Designing a Minibinder for a PH Domain-Containing Protein

How does a small helical protein grip a surface that mixes greasy side chains, charged groups and exposed backbone? Covering hydrophobic groups generally pays, but polar groups that give up water need new partners. That is the problem posed by our target, a PH domain-containing protein from Priestia koreensis.

Target sequence: MTTKSTGVQAVLAYLQQNETILASTECYRVQYHLTAEAPYQGVLVATETKLIFYSDFLGNPQIEEFPYEKISKTRVHKNWLVKGKKLIVNHEGEQVQIKGFLDSGIDQIISILRNKTPFSETKQRKASIKK

Starting binder, 82 residues: NEEDKSNLFYILFLLDRFEDAFEKKIEEEEDEELARRLYRFMEEFKEEVDDELDEFKRSGGREERFRRILRLIRRFYRRIFN

Backbone model:
Amino acid sequence: MTTKSTGVQAVLAYLQQNETILASTECYRVQYHLTAEAPYQGVLVATETKLIFYSDFLGNPQIEEFPYEKISKTRVHKNWLVKGKKLIVNHEGEQVQIKGFLDSGIDQIISILRNKTPFSETKQRKASIKK
Amino acid sequence: NEEDKSNLFYILFLLDRFEDAFEKKIEEEEDEELARRLYRFMEEFKEEVDDELDEFKRSGGREERFRRILRLIRRFYRRIFN
């Protein structure tokens, strides 16, 4: 049990009796702090019915829930500068940006989102001049 | 270990913003030869940052590695945007 993050354990304790974690990954969520965007590190968890983002900022745990039925659009963009993906979820009129995935758990989460939400995946846009 | 992870997320955040800024710059660039040169700088940057990130992850995020990546990001930012 040495490889599971403290955040995943916190989500497990939070979940109702019949909910299970289907996939999880460490990441950050982009949020405004004062007047600038900032990375809030945590874990992204997928269950049968929802995404959960958990973070513990200075001893203040935060849990955000994004039920799939309230997600109007899911987008995945692949980075080219750094290997990885950006996950963009439109939830109840808010654009939620989740990035910096540290392991392959994001691939399982994307598979779930593809099946449970309106979904698209796009490549990074190339410059007008290609070699 | 928790500080190393926070530093890693900060680096990834900076690199994501760097990529976004470059995409905007290249979209506005009308000089095709300059655009090709800028794209080569970005490819060079990608190779160097991939190497440094691998070392950062492997080394457990030592402060020296973190500062080196920040200097790398700053150096290429000046070359591409200034």

Every structure and every effect on binding here comes from a computer model, and none has been measured. Each trial alters the incumbent, the best design so far, and is judged against it.

Does the binder attach better after F13→Y, in its first helix? Prediction: no, about as before. Both rings rest against target Y28, E37 and P39. Tyrosine adds a hydrogen bond to E37 but gives up contact with target A38. The starting design remains the incumbent.

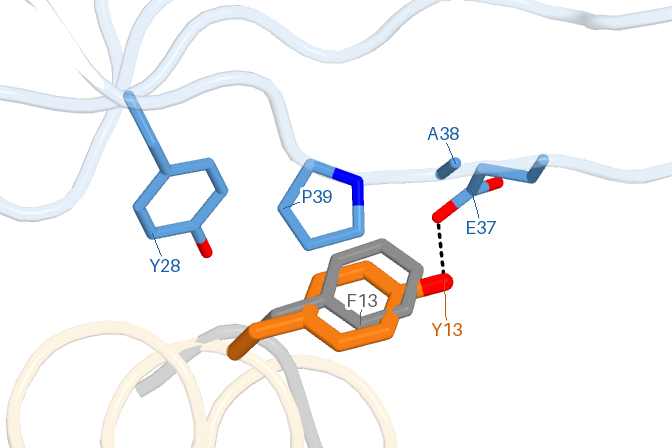
F13→Y beside target Y28, E37, A38 and P39, with the old side chain gray, the new one orange and target residues blue. Each close-up shows one of several predicted models, with close polar atoms joined by dashes; some don't hold up in repeat predictions, and the text doesn't count them.

Would binding be better or worse after E23→D, further along that helix? Prediction: neither, it should be similar. Glutamate only grazes target R125, while the shorter aspartate forms a salt bridge with target K126. Either acid seems acceptable near these basic residues, and E23 stays.

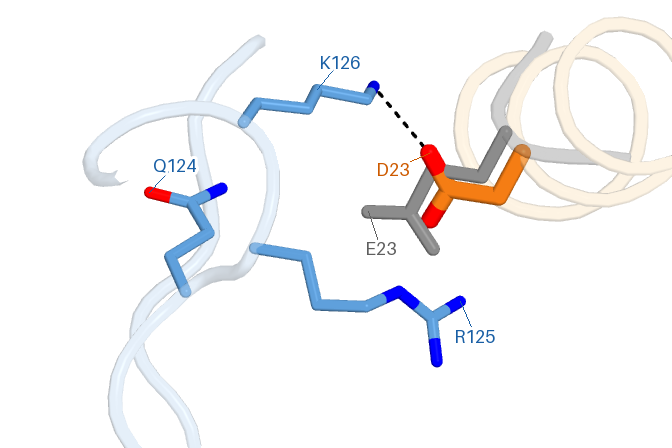
E23→D with target Q124, R125 and K126.

Would you keep or drop F13→Y/L15→A, both in the first helix? Prediction: drop it; binding suffers. Tyrosine again hydrogen-bonds to target E37. Leucine at 15 covers target loop residues L81 and V82, whereas alanine reaches only V82. Since F13→Y alone is neutral, the lost hydrophobic cover is the likely cause.

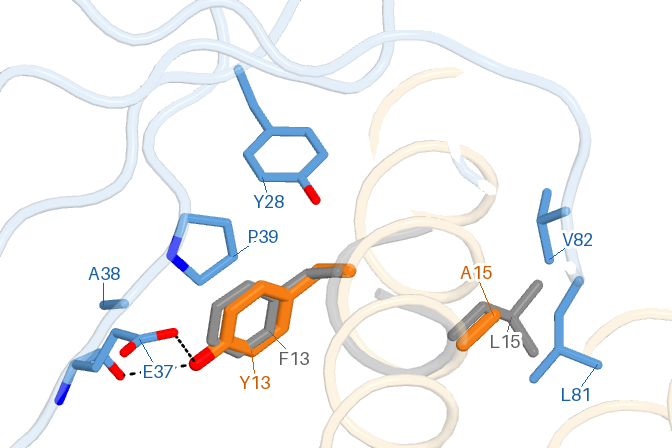
F13→Y/L15→A with target Y28, E37, P39, L81 and V82.

Tighter or looser after F45→Y/D50→N, in the second helix? Prediction: neither, really. Either ring at 45 leans on target L81. Aspartate at 50 hardly meets that leucine, while asparagine hydrogen-bonds to the backbone of target L81 and K83. Despite these bonds, the pair is not carried forward.

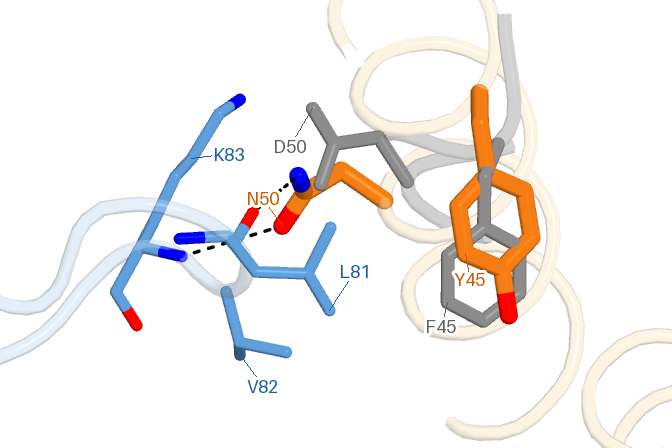
F45→Y/D50→N with target L81, V82 and K83.

Would D50→N alone help or hurt the interaction? Prediction: help. A glancing contact becomes a hydrogen bond to the backbone of target L81, and binder K46 gains one to the backbone of target W80. Unlike aspartate, asparagine can donate to a backbone carbonyl, which may explain the gain. F45→Y apparently offsets it in the previous trial, though the contacts do not show how. The D50→N design becomes the incumbent.

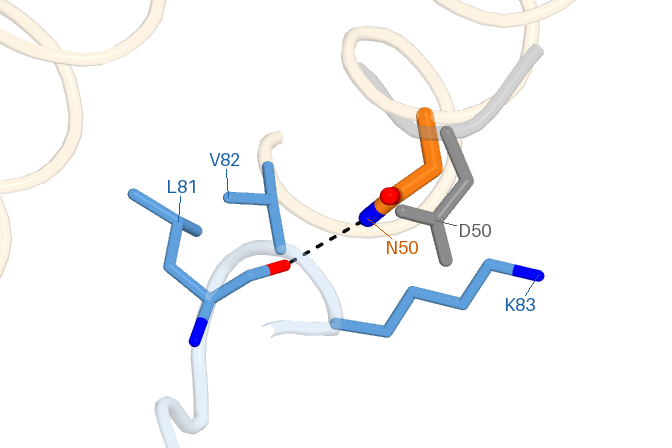
D50→N with target L81, V82 and K83.

What's the verdict on F13→Y/M42→I, in the first and second helices? Prediction: favorable, with stronger binding. Tyrosine makes its hydrogen bond to target E37, and isoleucine sits against target W80 and L81, as methionine does. Binder D16 and E19 also gain hydrogen bonds to target N79. F13→Y is neutral in the starting design, but M42→I is untested alone, so credit stays with the pair. Both join D50→N in the incumbent.

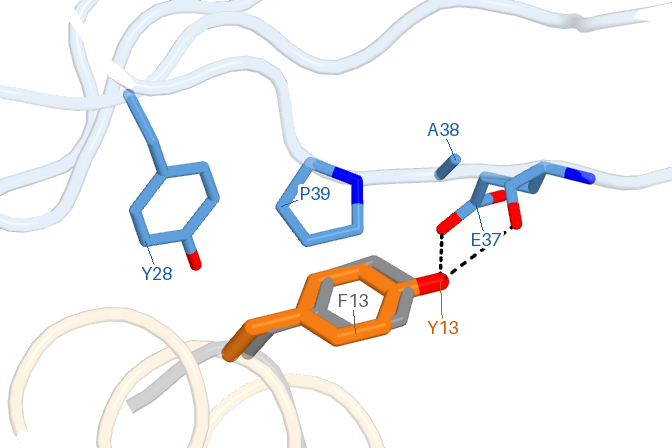
F13→Y with target Y28, E37, A38 and P39.

Does the binder attach better with L12→Q/N50→Q, spanning the same helices? Prediction: no, less well. Glutamine at 12 keeps leucine's contact with target G100 and adds a hydrogen bond to its backbone. At 50, the longer amide loses the bond to target L81 and merely skims the loop. Amide reach may matter, but either change could be responsible.

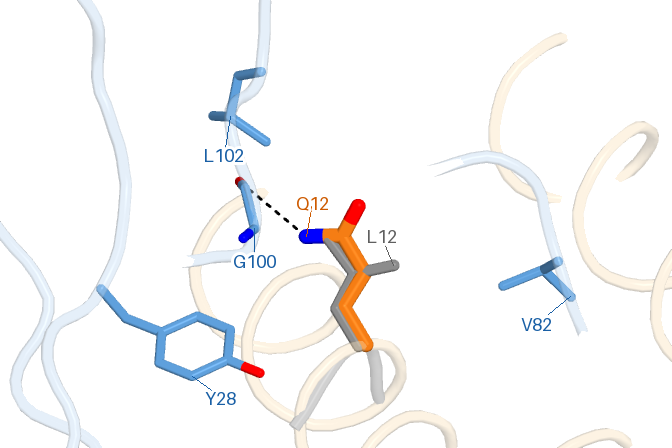
L12→Q with target Y28, V82, G100 and L102.

Better or worse after D16→R, in the middle of the first helix? Prediction: far worse. Aspartate forms salt bridges with target K86 and K99 and a hydrogen bond with target N79. Arginine only rests against N79. Replacing the lysines' negative partner with another positive charge probably accounts for the damage.

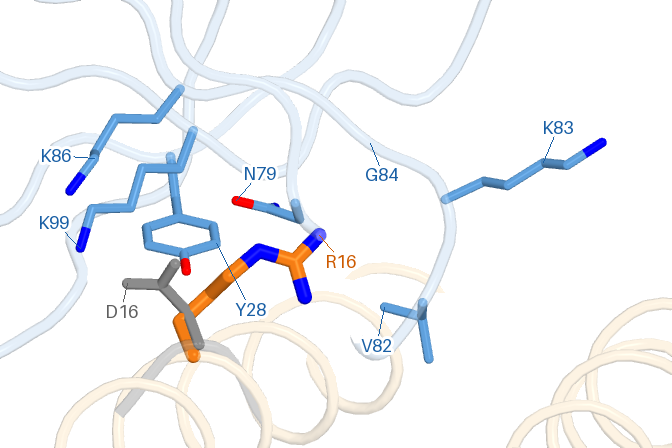
D16→R with target N79, K86 and K99 among its neighbors.

Would you keep or drop Y39→K, in the second helix? Prediction: either way; binding hardly shifts. Tyrosine lies against target I129 and K130 and hydrogen-bonds to the I129 backbone. Lysine bonds to the backbone of target K131 instead, suggesting that this end of the target accepts different partners. The incumbent retains Y39.

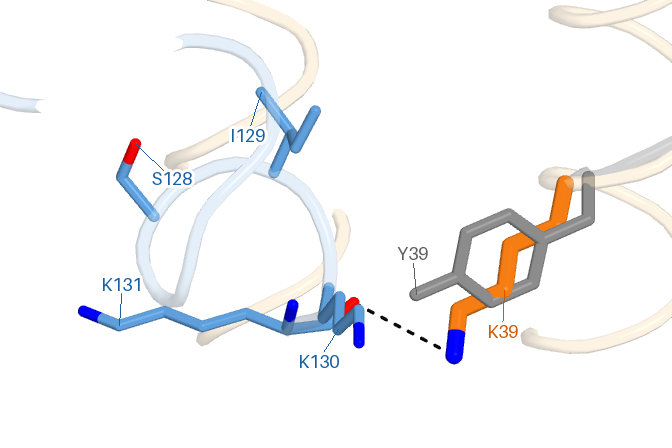
Y39→K with target S128, I129, K130 and K131.

Tighter or looser after E23→L? Prediction: much looser. In the present incumbent, this glutamate hydrogen-bonds to target W80 and forms a salt bridge with target R125. Leucine touches both but can make neither bond, and binder D16 and E19 lose their hydrogen bonds to target N79. Packing alone seems insufficient here.

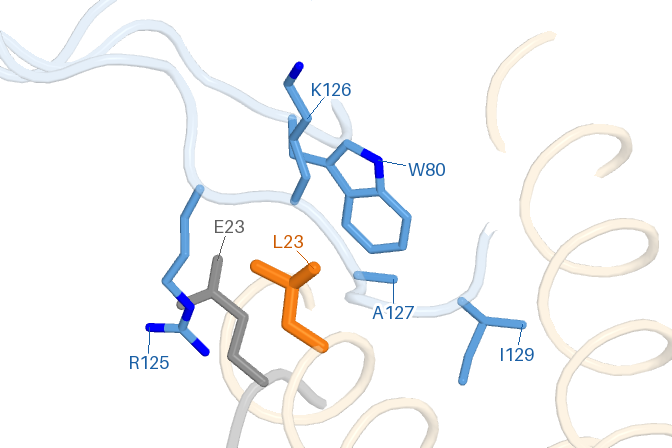
E23→L with target W80, R125 and A127 among its neighbors.

Would F22→I/E43→M, in the first and second helices, help or hurt? Prediction: hurt, badly. Phenylalanine spans target W80 and I129, while isoleucine reaches only W80. Methionine gives up glutamate's salt bridge to target K130, and binder L15 and F18 lose their hold on target L81. Poorer packing around the loop is a plausible cause, but this trial cannot separate the changes.

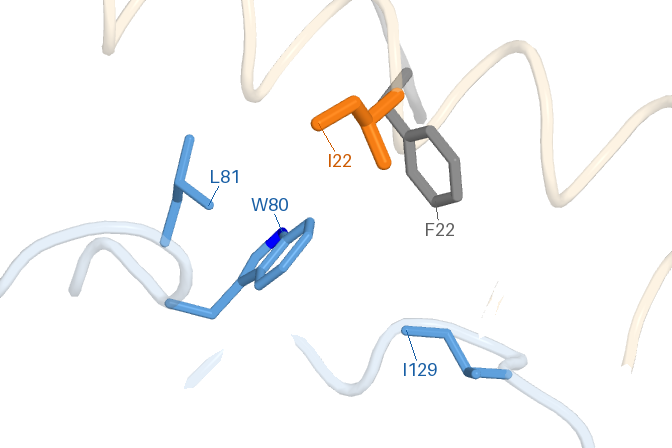
F22→I with target W80, L81 and I129.

What's the verdict on V49→N, in the second helix? Prediction: strongly unfavorable, with much weaker binding. Valine only brushes target V82, and asparagine makes no lasting contact, so the direct contacts explain little. Elsewhere, binder E19 loses its bonds to target L81 and K86. Perhaps a polar residue here unsettles the packing that positions the binder's helices.

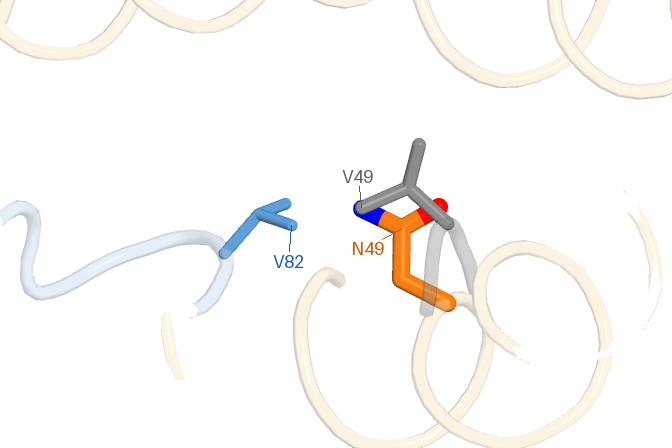
V49→N with target V82.

Does the binder attach better after E23→K? Prediction: no, less well. Lysine loses glutamate's hydrogen bond to target W80 and brings positive charge near target R125 in place of a salt bridge. It does hydrogen-bond to the R125 backbone, which may be why it costs less than leucine.

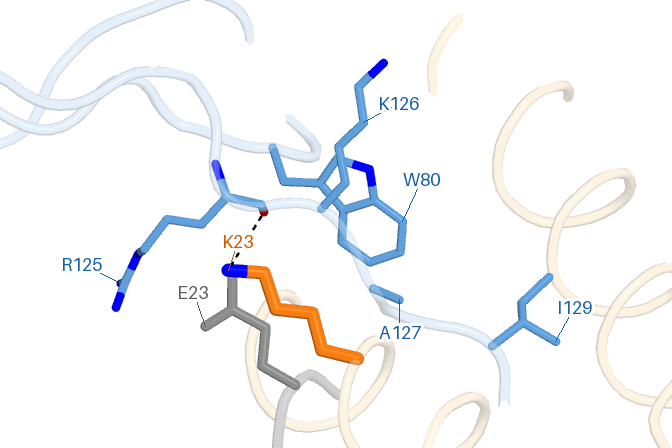
E23→K with target W80, R125, K126 and A127.

Better or worse after I26→M/E43→P, in the first and second helices? Prediction: worse, apparently. Isoleucine's faint contact with target I129 disappears, as does glutamate's salt bridge with target K130, and neither replacement engages the target steadily. Proline also tends to disrupt helices, although its share of the loss is unknown.

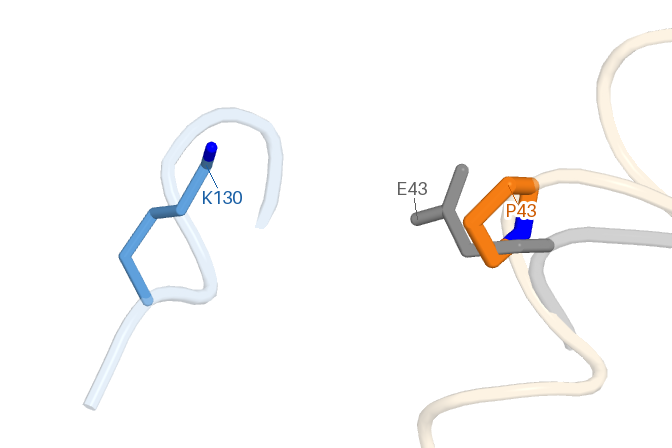
E43→P with target K130.

Would you keep or drop E19→V, in the first helix? Prediction: drop it; binding suffers greatly. Glutamate hydrogen-bonds to target N79 and the backbone of W80 and L81, and pairs with target K86. Valine keeps only nonpolar contact with W80 and L81, and binder D16 loses its bonds to N79 and K86 too. The acid appears to anchor a shared polar network.

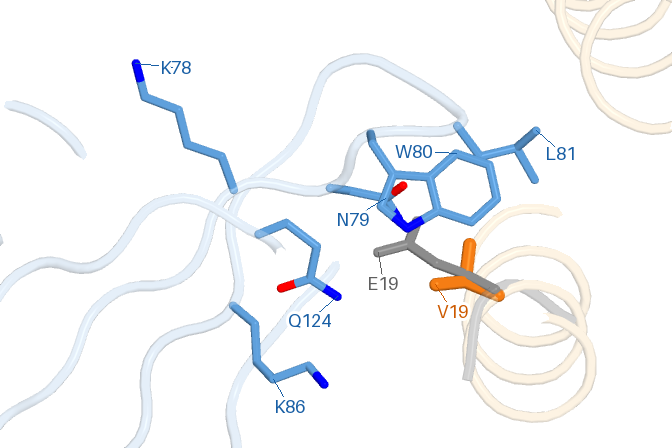
E19→V with target N79, W80, L81 and K86.

Tighter or looser after K5→H/E43→Y, in the first and second helices? Prediction: neither, really. Histidine stays against target L102 but loses lysine's salt bridge to target E26. Tyrosine forfeits the bridge to target K130 and scarcely reaches target I129. Those bridges seem dispensable, so losing the one to K130 is unlikely by itself to explain the earlier setbacks involving E43. The incumbent stands.

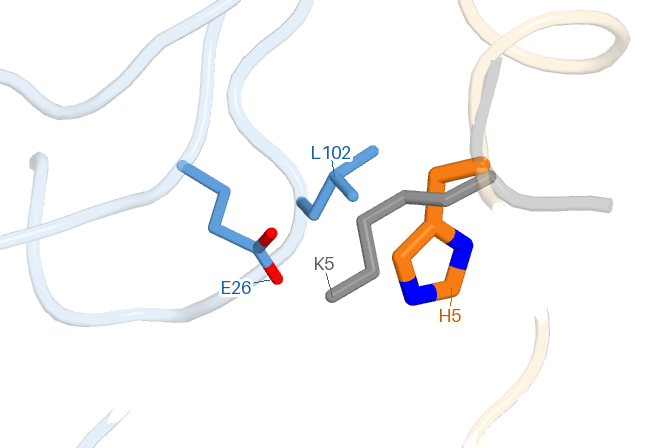
K5→H with target E26 and L102.

The best design overall is therefore F13→Y/M42→I/D50→N. It is predicted to bind far better than the start, and its interface is modelled with confidence.

Final binder: NEEDKSNLFYILYLLDRFEDAFEKKIEEEEDEELARRLYRFIEEFKEEVNDELDEFKRSGGREERFRRILRLIRRFYRRIFN

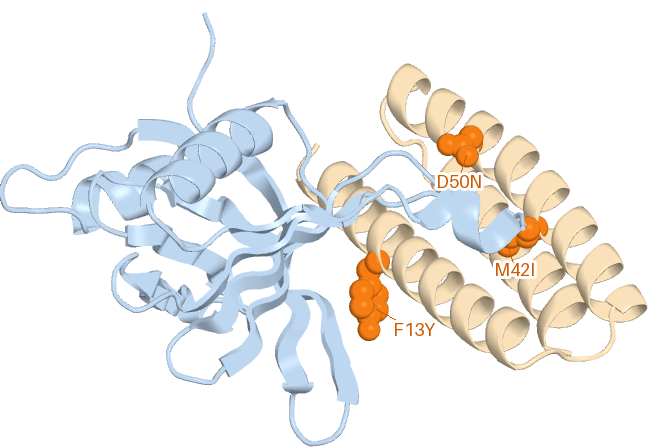
The final complex, with the target pale blue, the binder pale orange and the side chains of F13→Y/M42→I/D50→N as orange spheres.

So what does this target want from a binder? The predictions favor acids at binder positions 16, 19 and 23, facing target N79, W80, K86, K99 and R125. They favor hydrophobic cover for the target's W80, L81 and V82 loop, supplied by binder L15, F18, F22, I42 and F45, with asparagine at 50 to bond to the loop's backbone. Aromatic rings at binder 9 and 13 lie across the target's strands, and tyrosine at 13 is favored in company with isoleucine at 42.

Binder positions 5, 39 and 43 appear more forgiving, though proline at 43 remains suspect. The predictions argue against a positive charge at 16 or 23, a nonpolar residue at 19 or 23, trimming leucine at 15 to alanine, and putting asparagine in place of valine at 49, however little of the target that valine touches.